Researcher: The target is the phosphohistidine phosphatase SixA from Oceanospirillaceae.

Target sequence: MRLVIVRHGAAVPGGDLDAERVLQPQGHDQAVAAGKWLRSRDFTAAQVLSSPYIRARQTAEHICDEVGLPEPALQEVLTPDTSAQLAVELLTQLTSDVIIVSHLPLVGRVASLLVEGQVLDQPWSTGECWVLEGDVYAAGCMQVSAVWYPGCVE

Starting minibinder: SKTLAEEYQELIRFFKEREEGLLRAHAEEFEEILNELLALLAAGDTGERAQELAEEAEEYGRFFREERRRMAQ

The two are predicted to dock like this:
């Protein structure tokens, strides 16, 4: 199985309602570039799952457009304050390749739990993508096979 | 001694000067997080966004502090 973990693109700073912060122009560009990179590697998923926060949805919509999927499915367990264990528990119910779009710290903690078997902090830039591969979506059962970040030379 | 912000700025500079690729990109992200946080605090804004950025800065700070310590061995 393949999992792509994506942190939402750069969003407008500040504001009263964090969940409603939208992508900056740079964040839109990051999301489009991430989607193009995924397409160029022939990465195809059954679906894109996204945090309902607007910046994550906008990122996921760009990725869906680039890889040729319909709109993303919204998942509350992908919001920033969710435990990595709960997010991984969602993934264990799946039998197909999937792209998830979420936030720091969750993206780093999910990756660490799947790869290392422990919840660890892992820095992650906006728009950055990690591709994990393994037989199952379970703690310590996956390996990092590719990483893309804005400004990466391919 | 140093403030936490000053320590983070030193960590950011250390890695931006010495690293390339992903680790440098993460140091640049740390700088963006810190700059936004400091701007909010300077404006007197300690709301949810500022608290979230402070938590992110602490996470990056722990990671880079440990990474620098490892390189010194």
């Amino acid at each position: 199985m393949r999992l792509v973990i994506v942190r939402h693109g750069a969003a407008v700073p500040g504001g009263d309602l964090d969940a409603e912060r939208v992508l900056q122009p740079q964040g839109h560009d990051q999301a489009v570039a991430a989607g193009k990179w995924l397409r160029s590697r022939d990465f195809t998923a059954a679906q894109v799952l996204s945090s309902p926060y607007i910046r994550a949805r906008q990122t996921a919509e760009h990725i869906c457009d680039e890889v040729g999927l319909p709109e993303p499915a919204l998942q509350e367990v992908l919001t920033p304050d969710t435990s990595a264990q709960l997010a991984v528990e969602l993934l264990t119910q799946l039998t197909s390749d999937v792209i998830i779009v979420s936030h720091l710290p969750l993206v780093g903690r999910v990756a660490s739990l799947l790869v290392e078997g422990q919840v660890l902090d892992q820095p992650w830039s906006t728009g950055e993508c990690w591709v994990l591969e393994g037989d199952v979506y379970a703690a310590g059962c996956m390996q990092v096979s590719a990483v893309w970040y804005p400004g990466c030379v391919e | 001694s140093k403030t936490l912000a000053e320590e983070y700025q030193e960590l950011i500079r250390f890695f931006k000067e010495r690293e390339e690729g992903l680790l440098r990109a993460h140091a640049e992200e740390f700088e963006e997080i810190l700059n936004e946080l400091l701007a909010l605090l300077a404006a007197g804004d300690t709301g949810e966004r500022a608290q979230e950025l402070a938590e992110e800065a602490e996470e990056y700070g722990r990671f880079f502090r440990e990474e620098r310590r490892r390189m010194a061995q």

Modeller: Every structure and every effect on binding described here comes from computation, not from measurement.

Researcher: In binder helix 2, E29 forms a salt bridge with target R7 and rests against S125. What does E29R do?

Modeller: It is predicted to impair binding severely, and no reliable pose emerges. Reversing the charge probably sets the arginine against target R7. The starting design remains the incumbent.

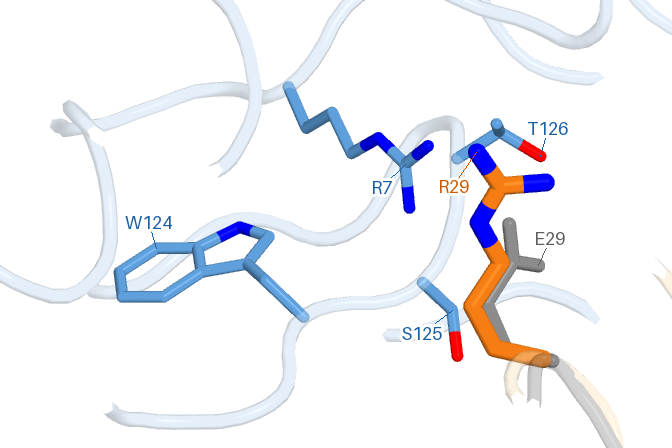
E29R, with the old side chain gray, the new one orange, and target residues including R7 and S125 blue. Dashes in these pictures mark polar contacts in a single prediction; the text follows the consensus of the predictions, so the two can differ.

Researcher: On the same helix, H26 touches target P123 and E128, hydrogen bonding to E128 and the P123 backbone. What about H26Q?

Modeller: That mutant ranks far lower and cannot be placed with confidence. Glutamine can hydrogen bond too, but may lack the ring shape that suits this spot.

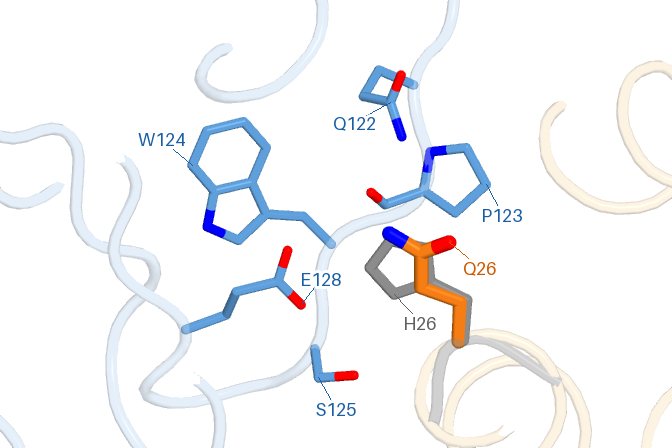
H26Q beside target P123 and E128.

Researcher: L22, also in helix 2, lies against target W130, V147 and Y149. How does L22N fare?

Modeller: It is expected to reduce affinity sharply. The pose is uncertain, but a small polar amide is presumably a poor partner for that hydrophobic patch.

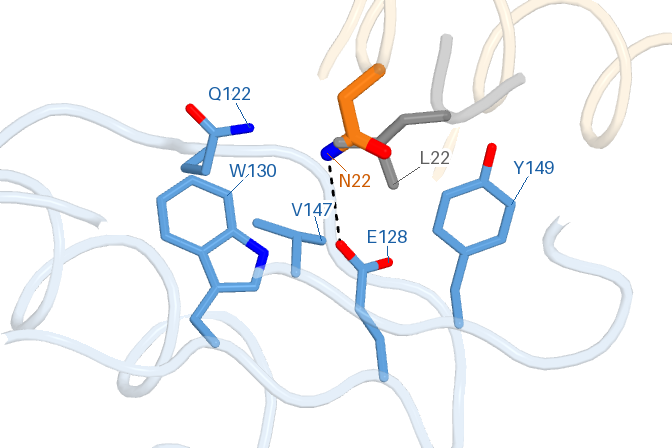
L22N with target W130, V147 and Y149.

Researcher: In binder helix 3, R49 sits near the like charge of target R21. What happens with R49K?

Modeller: Predicted binding is essentially unchanged, so the incumbent stays. Lysine touches target P13 but remains near R21, so any repulsion probably persists.

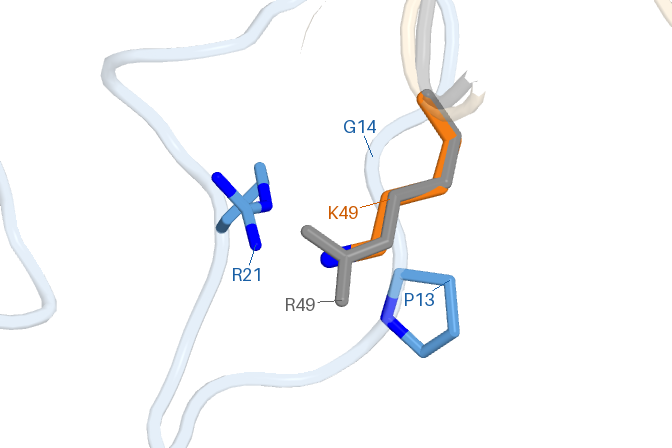
R49K near target P13 and R21.

Researcher: Its neighbour E48 has no consistent contact with the target. And E48P?

Modeller: This substitution is predicted to improve binding, and the mutant becomes the incumbent. P48 settles against target G14, although binder H26 loses its hydrogen bond to the P123 backbone. The compact ring may fit well against a loop glycine, and proline is often tolerated near a helix's beginning.

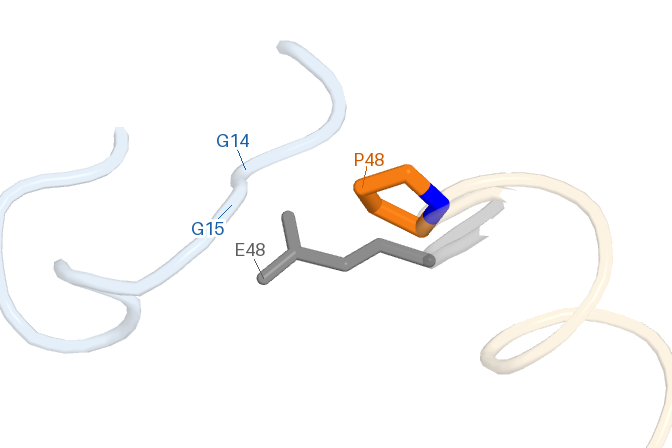
E48P beside target G14 and G15.

Researcher: Y60 in helix 3 leans on target P123 and hydrogen bonds to the W124 backbone. What does Y60V give?

Modeller: It is predicted to destabilize the complex greatly. Valine still touches P123 but has no hydroxyl for the hydrogen bond. Elsewhere, binder L22 loses target W130, binder P48 loses target G14, and binder E29 trades its hydrogen bond with target S125 for a salt bridge with R7. Tyrosine may therefore help seat the whole binder.

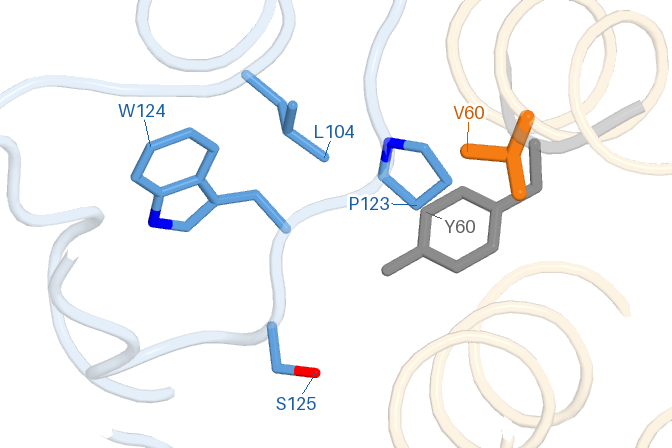
Y60V with target P123 and W124.

Researcher: Farther along helix 3, E66 has no lasting partner on the target. How about E66R?

Modeller: It is expected to enhance affinity and is carried forward. R66 lies along target L120 and hydrogen bonds to the D121 backbone. Arginine's reach and hydrogen bond donors probably suit this loop better than a carboxylate.

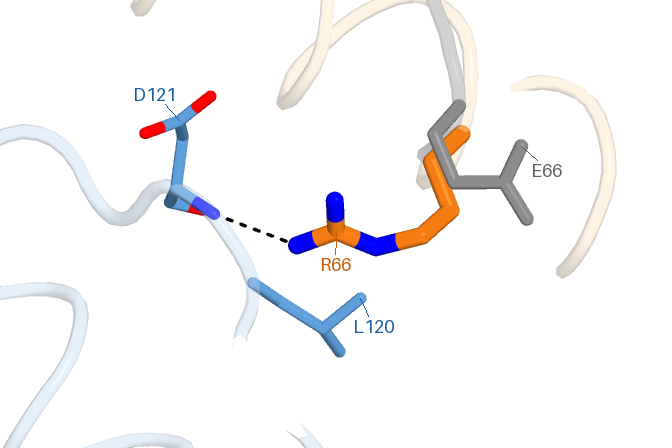
E66R near target L120 and D121.

Researcher: With that arginine engaging target L120 and D121, what does R66T do?

Modeller: The mutant ranks lower than the incumbent. Threonine keeps neither contact, probably because it is too short.

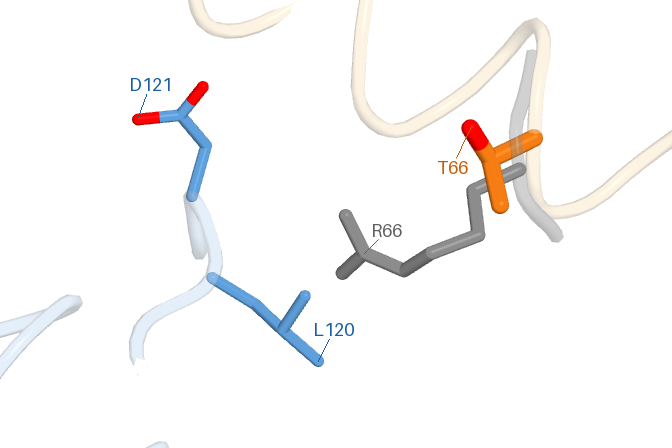
R66T with target L120 and D121.

Researcher: R70, late in helix 3, forms a salt bridge with target E116. What follows from R70E?

Modeller: It ranks about level, so R70 stays. The bridge disappears, and binder R49 comes near target R21 again. That bridge seems to contribute little.

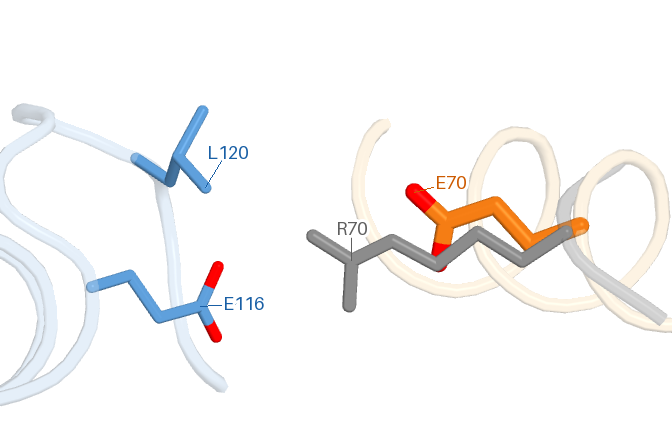
R70E beside target E116 and L120.

Researcher: Binder H26 now touches target P123 and hydrogen bonds to E128. What about H26M?

Modeller: It is predicted to diminish binding drastically, leaving no dependable pose. Methionine offers bulk but cannot donate a hydrogen bond to E128, which may be part of the problem.

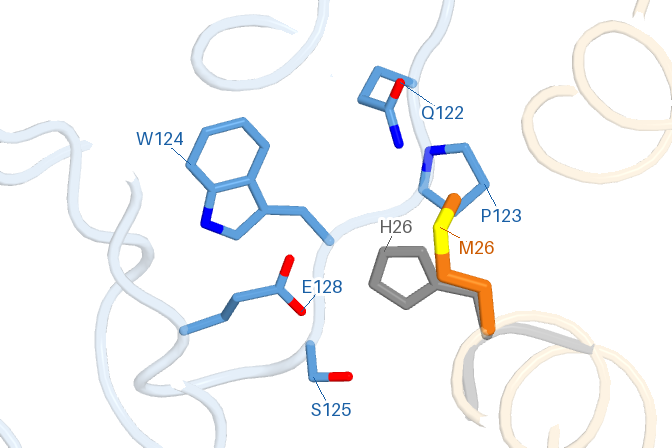
H26M near target P123 and E128.

Researcher: In the incumbent, E29 rests on target S125 and hydrogen bonds to it. How does E29H compare?

Modeller: It ranks far lower, and its placement is unresolved. Taken with the arginine mutant, this suggests that the region around target S125 and R7 prefers a carboxylate.

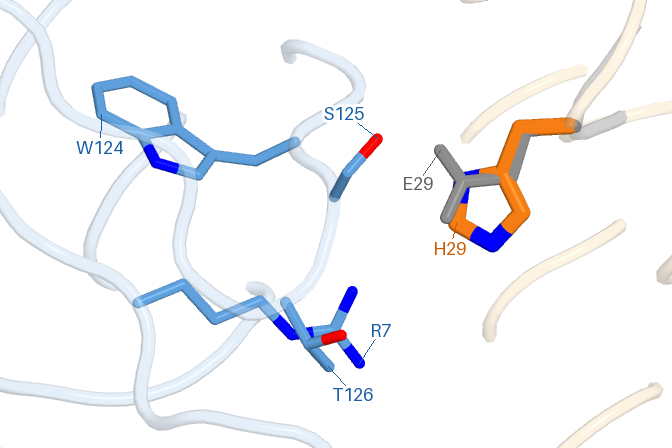
E29H with target R7 and S125.

Researcher: E59 in helix 3 contacts target P105 and D121, close to the latter's negative charge. What does E59I do?

Modeller: It is predicted to boost binding, giving a new incumbent. Isoleucine keeps both contacts and adds target L104. The benefit plausibly combines hydrophobic packing with relief from charge repulsion.

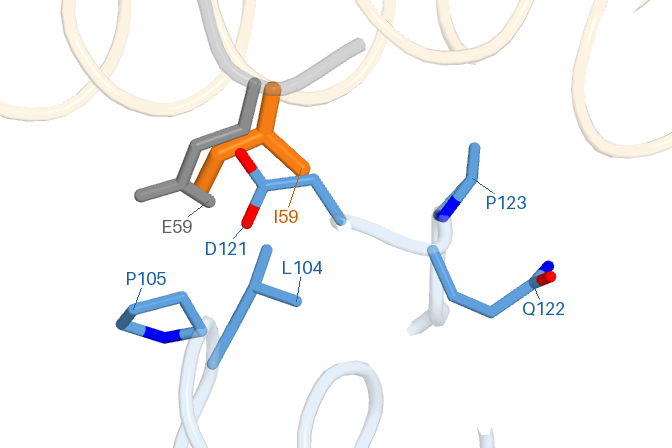
E59I among target L104, P105 and D121.

Researcher: And I59K, replacing that isoleucine against target L104, P105 and D121?

Modeller: This is expected to reduce affinity steeply. Lysine keeps P105 and D121, loses L104 and brings its positive charge near target R109. Binder P48 leaves target G14, and the salt bridges from binder E52 and E56 to target R21 and R7 break. With both charges nearby on the target, a nonpolar residue appears to fit better than either glutamate or lysine.

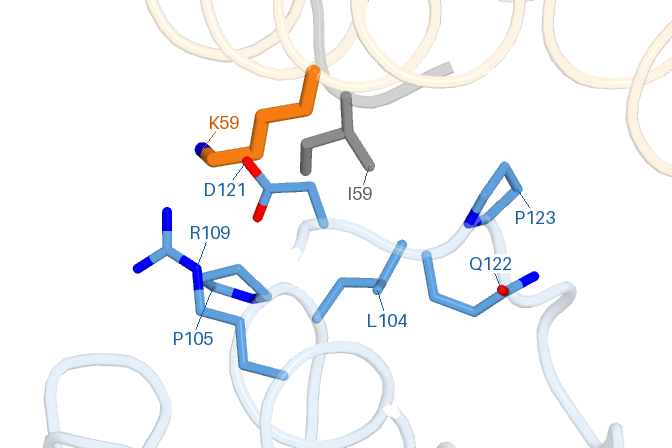
I59K with target L104, P105, R109 and D121.

Researcher: Binder R66 still meets target L120 and the D121 backbone. What comes of R66P?

Modeller: It is predicted to impair binding heavily. Proline makes no stable target contact, and binder R70 loses its bridge to target E116. Beyond removing arginine's contacts, a proline this far into the helix probably distorts it, unlike one at position 48.

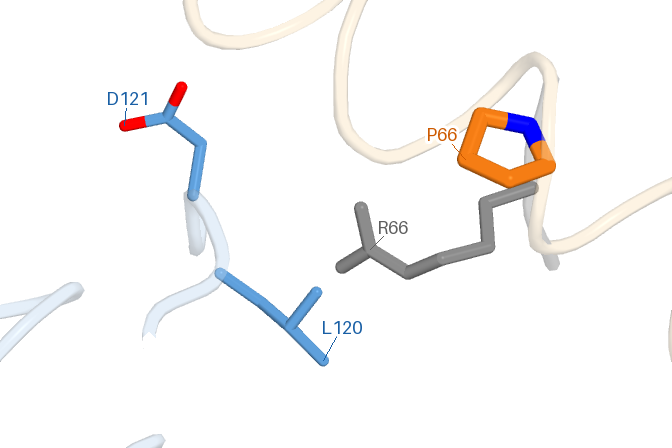
R66P beside target L120 and D121.

Researcher: F63 in helix 3 sits against target Q122 and P123. How does F63L do?

Modeller: It ranks much lower. Leucine retains only P123, which binder I59 now touches too, while binder R66 and R70 lose target L120 and E116, respectively. The broad aromatic ring may hold this end of the helix in position.

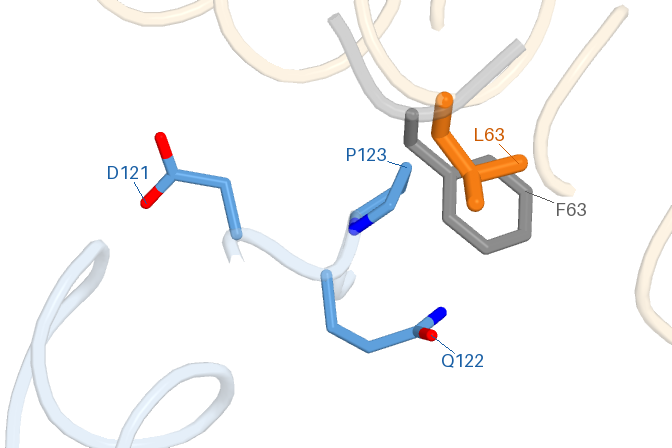
F63L near target Q122 and P123.

Researcher: Binder H26 contacts target P123 and E128, with a hydrogen bond to E128. What about H26R?

Modeller: It is predicted to destabilize the complex, so histidine stays. Arginine forms a salt bridge with E128, touches P123 and hydrogen bonds to its backbone. However, binder L22 loses target W130 and V147, and binder E29 no longer rests against target S125. The longer side chain seems to gain local bonds at the expense of neighbouring packing.

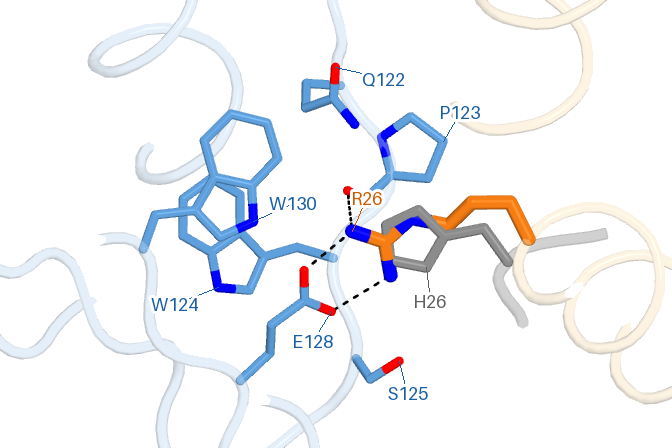
H26R with target P123, E128 and W130.

Researcher: Which design ranks highest overall?

Modeller: The one carrying E48P, E59I and E66R, which ranks far higher than the start and has a confidently predicted interface.

Its sequence: SKTLAEEYQELIRFFKEREEGLLRAHAEEFEEILNELLALLAAGDTGPRAQELAEEAEIYGRFFRRERRRMAQ

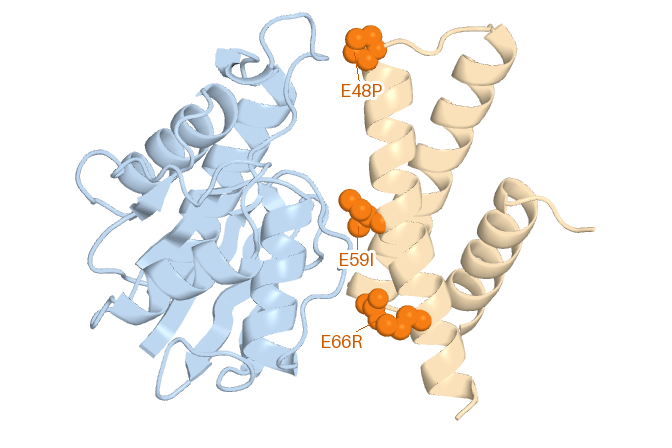
The whole final complex, with the target pale blue, the binder pale orange, and the side chains from E48P, E59I and E66R as orange spheres.

Researcher: What does this target want from a binder?

Modeller: On binder helix 2, the predictions favor hydrophobic leucine at 22 for target W130, V147 and Y149, histidine at 26 for target P123 and E128, and glutamate at 29 near target S125 and R7.

On helix 3, they favor aromatic Y60 and F63 around target P123, with the tyrosine bonding to the W124 backbone. They also prefer proline at 48 against target G14, a nonpolar side chain at 59 for target L104 and P105, and arginine at 66 reaching target L120 and the D121 backbone. Binder positions 49 and 70 look more tolerant, though each is judged on a single substitution.

The predictions argue against a small polar residue at 22, replacing histidine at 26, removing the acid at 29, charge at 59, smaller aliphatic residues at 60 or 63, and a short side chain or proline at 66.